Side-chain swaps in a nanobody against a PqqD family protein

The target, a PqqD family protein from Geodermatophilus (possibly just one domain of it): MTDVLAIEPQGEHQFVVRMSRREETAESWSNLSPGILDDLGVREDDEEVLVRRTVAYLLEHQDVADFPDVVELEDVVATYADYLDVIRSATSR

The starting binder, a nanobody: EVQLVESGGGLVQTGDSLRLSCAASGSTSSIALHAWFRQAPGKQRELVARVISDSNIYYADFAKVRFTISRDTAKQTVYLQMSSLRPEDTAVYYCAVIARGVLYWGQGTQVTVSS

Computed backbone of the complex, before any changes:
């Protein structure tokens, strides 16, 4: 299950995400680096799924109240050593 | 919390220039991103430009050459300098910011470009 309420594309690999957990809500801006997208083999049609999985991953490490206002995909990769392995797994949702 | 007020819109002719301003007030030190959007009649709102830092600026393809986003931190104001305006640039222009998990919007300013 995810706490993501909406993902709204903004053009060229950018998304606004609205999320909620326990009565707290937040909005965040996600930027998907083209280089990382190529590394993951993610097509344009699948970018929203990647955003959803990335936000779900990050919410295992912090609450909605502390969620970053801007998420750069390369920053996630640099910060969390297992992120790419988790995202590449066919069984991770 | 943040309040945003746009200004600078108006009726201009094809080829004219126009500078839009977005004045921010309130908890402005927490702003992580500034953006300009536009919405033409009958169309979806679209991103024009956004700035995260002086070295992290994005422009939509239609804006890359003709529009410039800039900030004046001392005045808490973000600008959109538009040049070589065309009738297809006619829209309501909105500024937006993200601060502390909230996306804030201004009321919009109308830009009308006559041929």
């Amino acid at each position: 299950m995810t706490d993501v309420l909406a993902i709204e594309p903004q053009g060229e690999h950018q998304f606004v995400v609205r999320m909620s957990r326990r009565e707290e809500t937040a909005e965040s801006w996600s930027n998907l680096s083209p280089g990382i997208l190529d590394d993951l083999g993610v097509r344009e049609d699948d970018e929203e799924v990647l955003v959803r999985r990335t936000v779900a991953y990050l919410l295992e490490h912090q609450d909605v109240a502390d969620f970053p206002d801007v998420v750069e995909l390369e920053d996630v990769v640099a910060t969390y050593a297992d992120y790419l392995d988790v995202i590449r797994s066919a069984t991770s949702r | 919390e943040v309040q945003l007020v746009e200004s600078g819109g108006g009726l201009v002719q094809t080829g004219d220039s126009l500078r839009l301003s977005c004045a921010a007030s309130g908890s402005t030190s927490s702003i992580a991103l500034h953006a300009w959007f536009r919405q033409a009649p009958g169309k979806q709102r679209e991103l024009v430009a956004r700035v995260i830092s002086d070295s992290n600026i994005y422009y939509a393809d239609f804006a890359k050459v003709r529009f410039t986003i800039s900030r004046d931190t001392a005045k808490q104001t973000v600008y959109l300098q538009m040049s070589s305006l065309r009738p297809e640039d006619t829209a309501v222009y909105y500024c937006a910011v993200i601060a502390r998990g909230v996306l804030y919007w201004g009321q919009g300013t109308q830009v009308t470009v006559s041929s």

The site centred on target strands carrying Q10, Q14, V16, A26 to W29, N31, V70 and E72. Beside them lay a loop containing F67 to D69 and a helix containing V64 and A65. At the start, the binder's L33, F37, L47, R50 and I98 gathered around the target's W29, while its CDR3 loop made backbone hydrogen bonds with the target's E27 and D69.

All structures and binding effects described here were computed, and none was measured. Each round applied one or more swaps to the best design so far, called the template, and was judged against it. Residues are numbered sequentially along each chain, with no antibody numbering scheme.

Round 1. L33V + Y58H was predicted to be severely damaging. In the template, L33 in CDR1 rested against the target's W29 and V70, and Y58 in CDR2 lay against the target's Q14. The variant could not be placed reliably on the target. Both replacements are smaller and may have left gaps, but their separate effects are unknown.

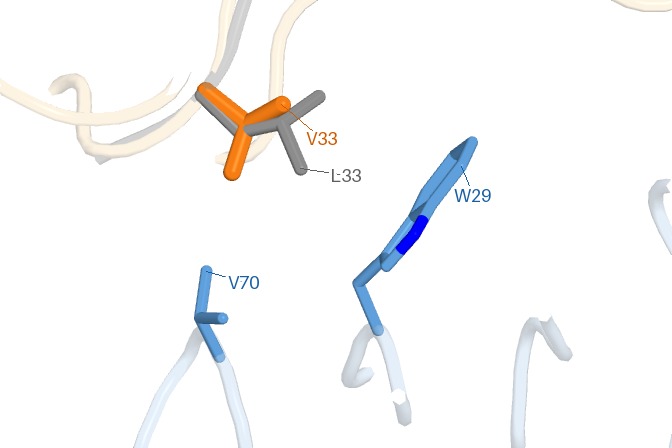
L33V overlaid on the template's pose near target W29 and V70, with the old side chain gray, the new one orange and target residues blue. In every panel, a dashed line is a polar contact in that particular model; a bond that most other predictions lack is treated as absent in the text.

Round 2. R50A + I98R was also predicted to be very damaging, and no dependable binding arrangement emerged. R50 in CDR2 had hydrogen-bonded to the target's Q14 and leaned on its W29, while I98 in CDR3 had touched the target's S28, W29 and D69. Alanine gives up arginine's reach and hydrogen bonding, and arginine at 98 brings charge into a partly nonpolar spot. Either could have been responsible.

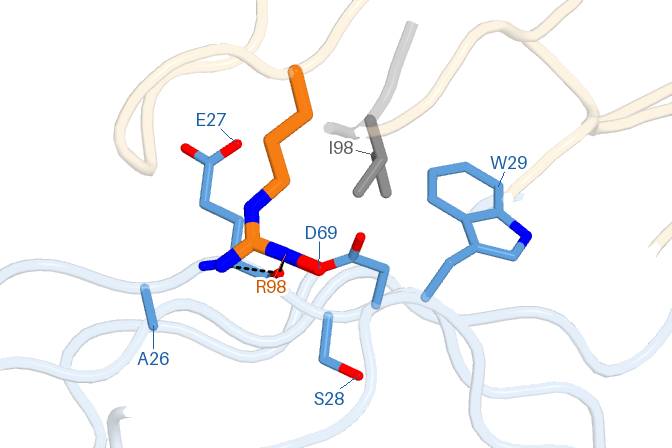
I98R with target A26, E27, S28, W29 and D69.

Round 3. R50L on its own was predicted to be highly damaging, again leaving the pose uncertain. Leucine can offer a greasy surface to the target's W29, but it cannot hydrogen-bond to the target's Q14. This suggests that position 50 needed arginine's combination of length and a polar, charged tip.

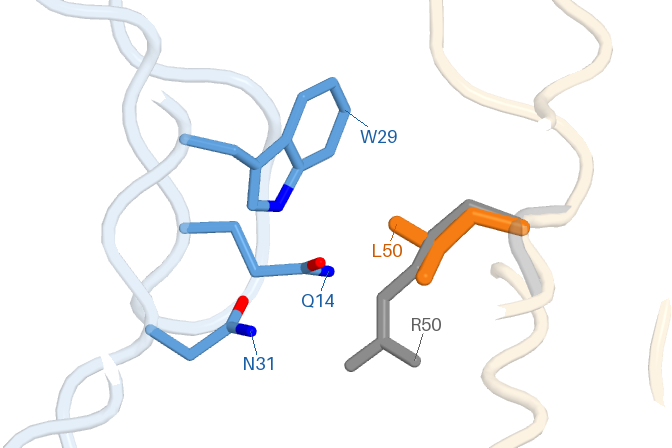
R50L overlaid on the template's pose, with target Q14, W29 and N31.

Round 4. For L103H, the prediction was strongly damaging. L103 in CDR3 had lain against the target's E27 and hydrogen-bonded to it through the binder's backbone. Histidine has the same backbone, yet the model found no trustworthy complex. Its polar ring may be a poor match for the neighbouring nonpolar surface of the target's V16 and W29.

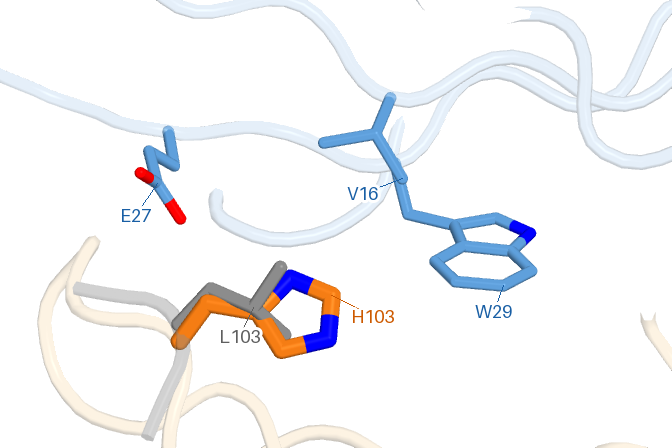
L103H with target V16, E27 and W29.

Round 5. S30N + L103F was predicted to be advantageous and became the template. Position 30 in CDR1 only grazed the target's D69, whether serine or asparagine. F103 kept leucine's contacts with the target's E27 and also reached the target's V16 and W29, although the binder's I98 drew away from W29. A broad nonpolar ring covering that patch is the likelier source of the gain, but neither swap was tried alone.

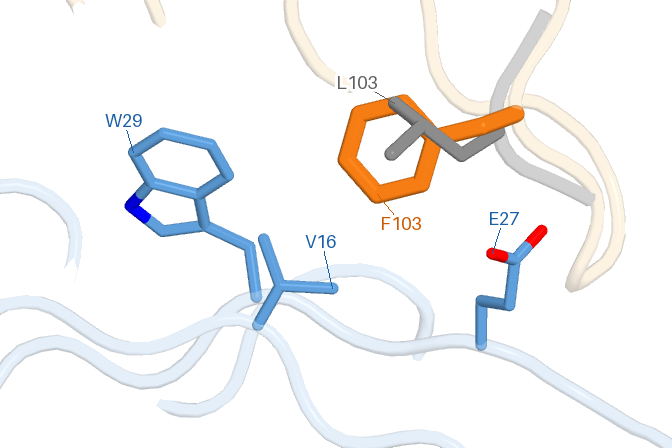
L103F with target V16, E27 and W29.

Round 6. L33G + G101Q was predicted to be severely damaging. In CDR3, Q101 kept glycine's backbone bonds to the target's E27 and D69, touched the target's A26, and added hydrogen bonds to the target backbone at V64, A65 and F67. G33, however, lost leucine's hold on the target's W29 and V70. The binder's F37 and L47 also left W29 and its Y58 left the target's Q14, though I98 returned to W29. Removing L33 plausibly loosened that whole face, but the pairing prevents a firm attribution.

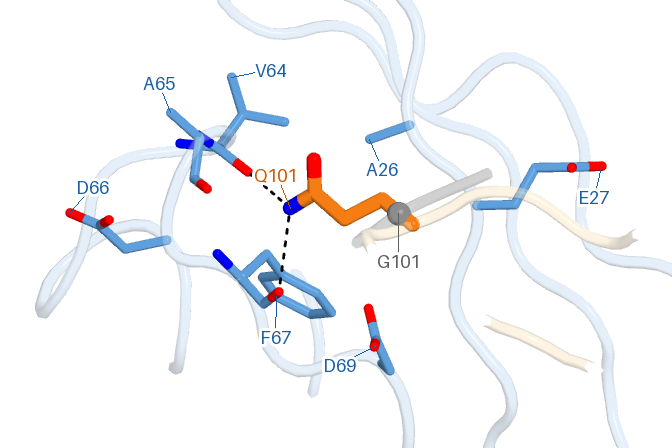
G101Q with target A26, E27, V64, A65, D66, F67 and D69.

Round 7. F103I came out as strongly damaging in the prediction. Isoleucine still touched the target's V16 and E27 and kept the backbone bond to E27. It no longer reached the target's W29, and the binder's R50 lost its contact with that tryptophan too. Being hydrophobic was apparently not enough here, and the ring's size and shape seemed to matter.

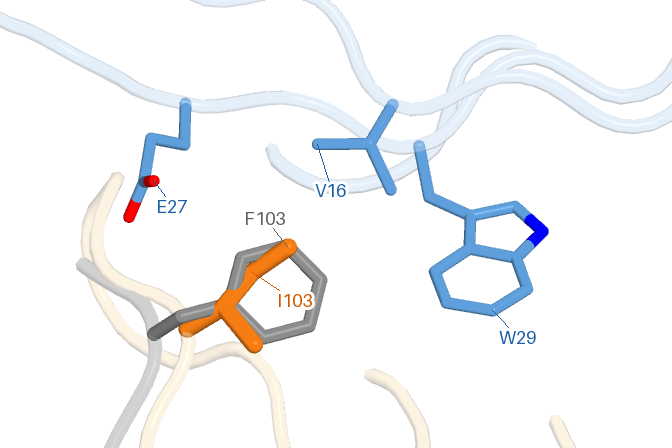
F103I with target V16, E27 and W29.

Round 8. Y58K was predicted to be very damaging. Tyrosine had rested against the target's Q14, and with lysine there was no reliable pose to inspect. A positive charge might seem attractive so near the target's E12, but a thin, flexible chain probably could not replace the ring's flat surface.

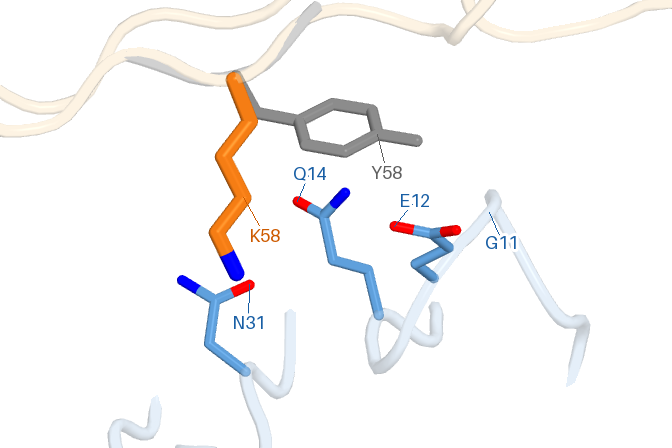
Y58K overlaid on the template's pose, with target G11, E12, Q14 and N31.

Round 9. R100Y was predicted to be damaging, though less so than the earlier losses. Both residues made the same CDR3 backbone hydrogen bond to the target's D69, so the contacts do not explain the difference. One possibility is that arginine's positive charge helped at a distance on this acidic surface.

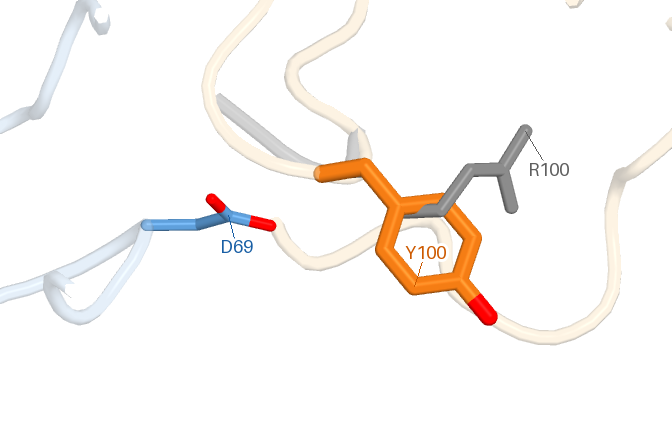
R100Y with target D69.

Round 10. With L33F + G101Y, the predicted effect was severely damaging, and the binder had no well-defined position. L33 had fitted against the target's W29 and V70, and G101 had bonded through its backbone to the target's E27 and D69. Either new ring may have crowded its surroundings, and this round cannot separate them.

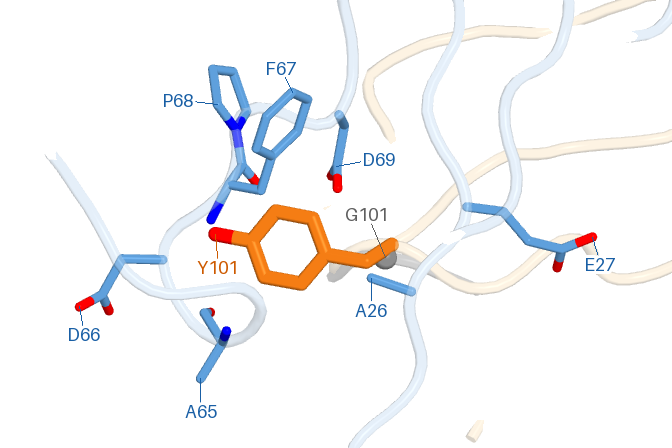
G101Y overlaid on the template's pose, with target A26, E27, A65, D66, F67, P68 and D69.

Round 11. I98T was predicted to be highly damaging. The template's isoleucine sat against the target's S28 and D69, whereas the threonine variant yielded no credible complex. Threonine is branched in the same way but is shorter and carries a hydroxyl. The position therefore seemed to need nonpolar bulk, even beside polar target residues.

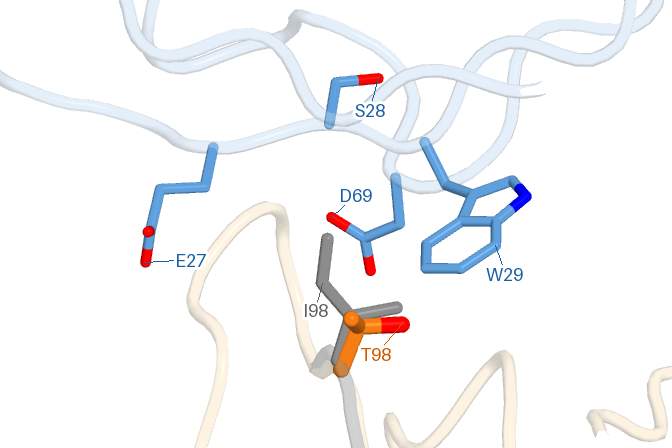
I98T overlaid on the template's pose, with target E27, S28, W29 and D69.

Round 12. G101L + F103L was predicted to be strongly damaging, with no settled pose. It removed the ring that had covered the target's V16, E27 and W29. It also put a greasy side chain on the residue whose backbone bonded to the target's E27 and D69. Since the starting binder had held a pose with L103, suspicion falls partly on L101, which was never tested alone.

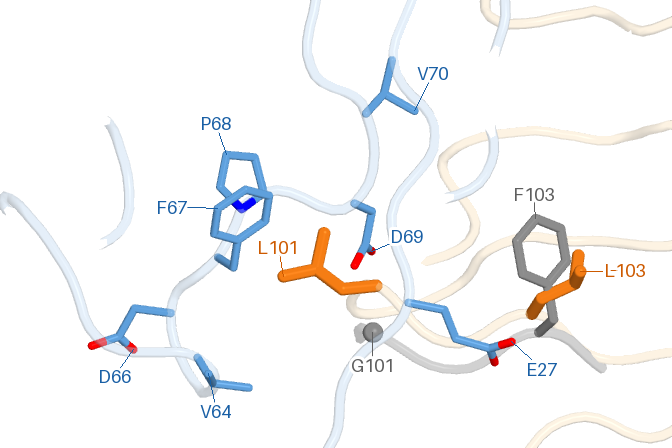
G101L + F103L overlaid on the template's pose, with target E27, V64, D66, F67, P68, D69 and V70.

Round 13. G101K was predicted to be advantageous and was carried into the template. Lysine preserved the backbone bonds to the target's E27 and D69, and its side chain ran along the target's A26, E27, A65, F67 and D69. It also hydrogen-bonded to the target backbone at A65 and F67, while the binder's I98 shifted from the target's S28 to W29. Lysine probably filled space that glycine had left empty, with an amino tip well suited to backbone carbonyls in acidic surroundings.

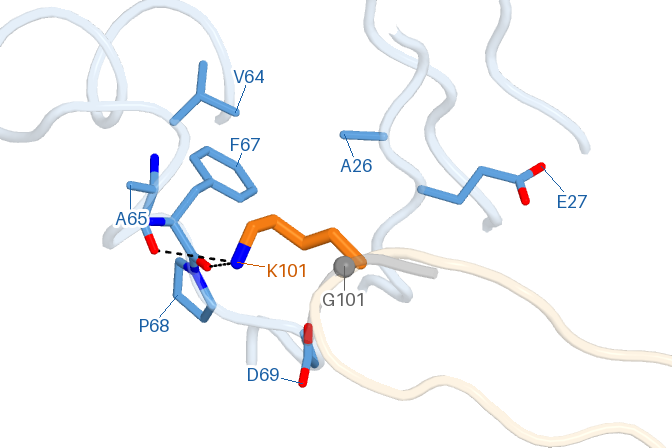
G101K with target A26, E27, V64, A65, F67, P68 and D69.

Round 14. I98L was likewise predicted to be advantageous, and it too joined the template. Isoleucine had been touching the target's W29 and D69, whereas leucine touched the target's S28 and D69. That exchange does not by itself explain the gain. Leucine keeps the nonpolar bulk that threonine lacked and branches farther from the backbone, which may have allowed an easier fit.

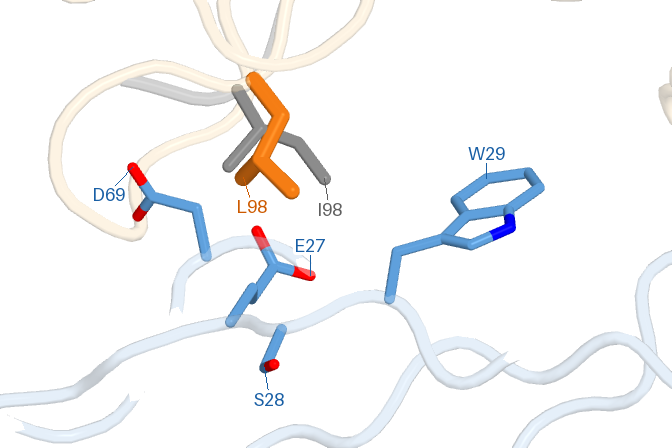
I98L with target E27, S28, W29 and D69.

Round 15. The prediction for I52V was damaging. Both versions of this CDR2 residue touched the target's V70, and the binder's R50 even gained a hydrogen bond to the target's N31. The contacts thus give no clear reason for the loss, although valine, one carbon smaller, may have met V70 less snugly.

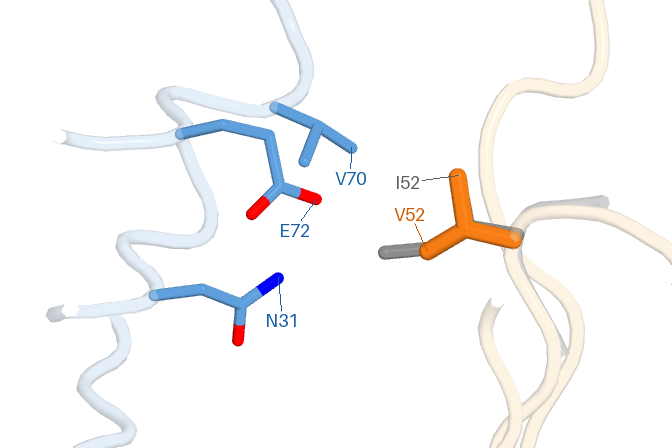
I52V with target N31, V70 and E72.

Round 16. K101Y was predicted to be severely damaging. Tyrosine reproduced lysine's hydrogen bonds and still lay against the target's A26, A65, F67 and D69, losing only the packing against the target's E27. So small a change in contacts hardly accounts for so large an effect. The lost positive charge, or the strain of fitting a rigid ring, may have contributed.

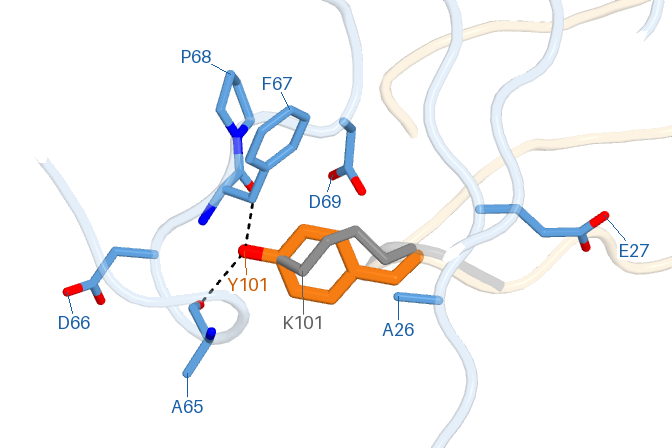
K101Y with target A26, E27, A65, D66, F67, P68 and D69.

Round 17. A99H was predicted to be tolerated, with essentially no change, and the template kept its alanine. Both residues only brushed the target's D69 from CDR3. The backbone bond from the binder's F103 to the target's E27, which had lapsed in the template, reappeared without evident benefit.

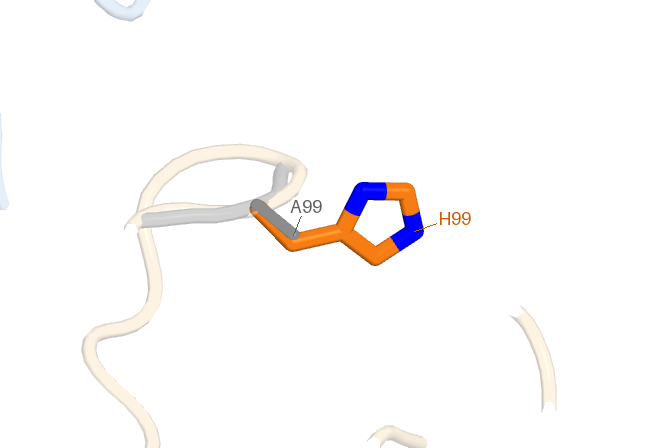
A99H, with no target residue near enough to be drawn.

Round 18. A99S was predicted to be neutral as well, and it was not adopted. Serine, like alanine, made only glancing contact with the target's D69. With histidine also tolerated, this side chain seemed to play little part in the interface.

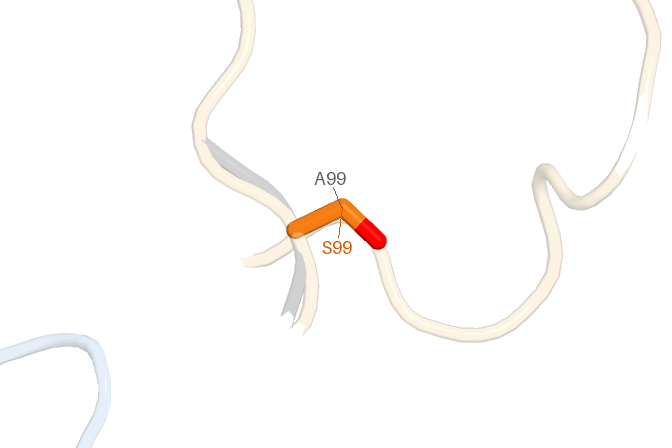
A99S, with no target residue near enough to be drawn.

The best design was the template left by round 14, carrying S30N + I98L + G101K + L103F. It was predicted to bind far better than the start, and its interface was modelled with confidence.

Its sequence: EVQLVESGGGLVQTGDSLRLSCAASGSTSNIALHAWFRQAPGKQRELVARVISDSNIYYADFAKVRFTISRDTAKQTVYLQMSSLRPEDTAVYYCAVLARKVFYWGQGTQVTVSS

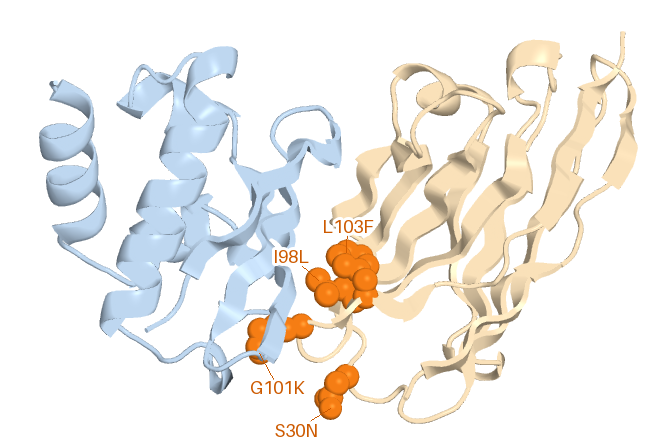
The whole final complex, with the target pale blue, the binder pale orange and side chains that differ from the start as orange spheres.

For this target, the predictions favor a binder that surrounds the target's W29. In the final model, the binder's L33, F37, L47, R50 and F103 did so. Position 103 did best with a nonpolar aromatic ring spanning the target's V16, E27 and W29. Position 50 favored arginine, which also bonded to the target's Q14, and position 58 favored tyrosine, against the target's E12 and Q14. Nearby, the binder's N56 hydrogen-bonded to the target's E72 and its K64 formed a salt bridge with the target's E12, though neither was varied.

Around the target's E27 and D69, the predictions favor backbone hydrogen bonds from CDR3, with arginine at binder position 100 and a long, flexible lysine at 101 reaching the target backbone at A65 and F67. They also favor full-sized aliphatic side chains, with leucine at 98 and isoleucine at 52, while position 99 appeared permissive.

The predictions argue against histidine or isoleucine at 103, threonine at 98, leucine at 50, lysine at 58, valine at 52 and tyrosine at 100 or 101. Leucine at 33 is best kept, although its replacements were only ever tried alongside other swaps.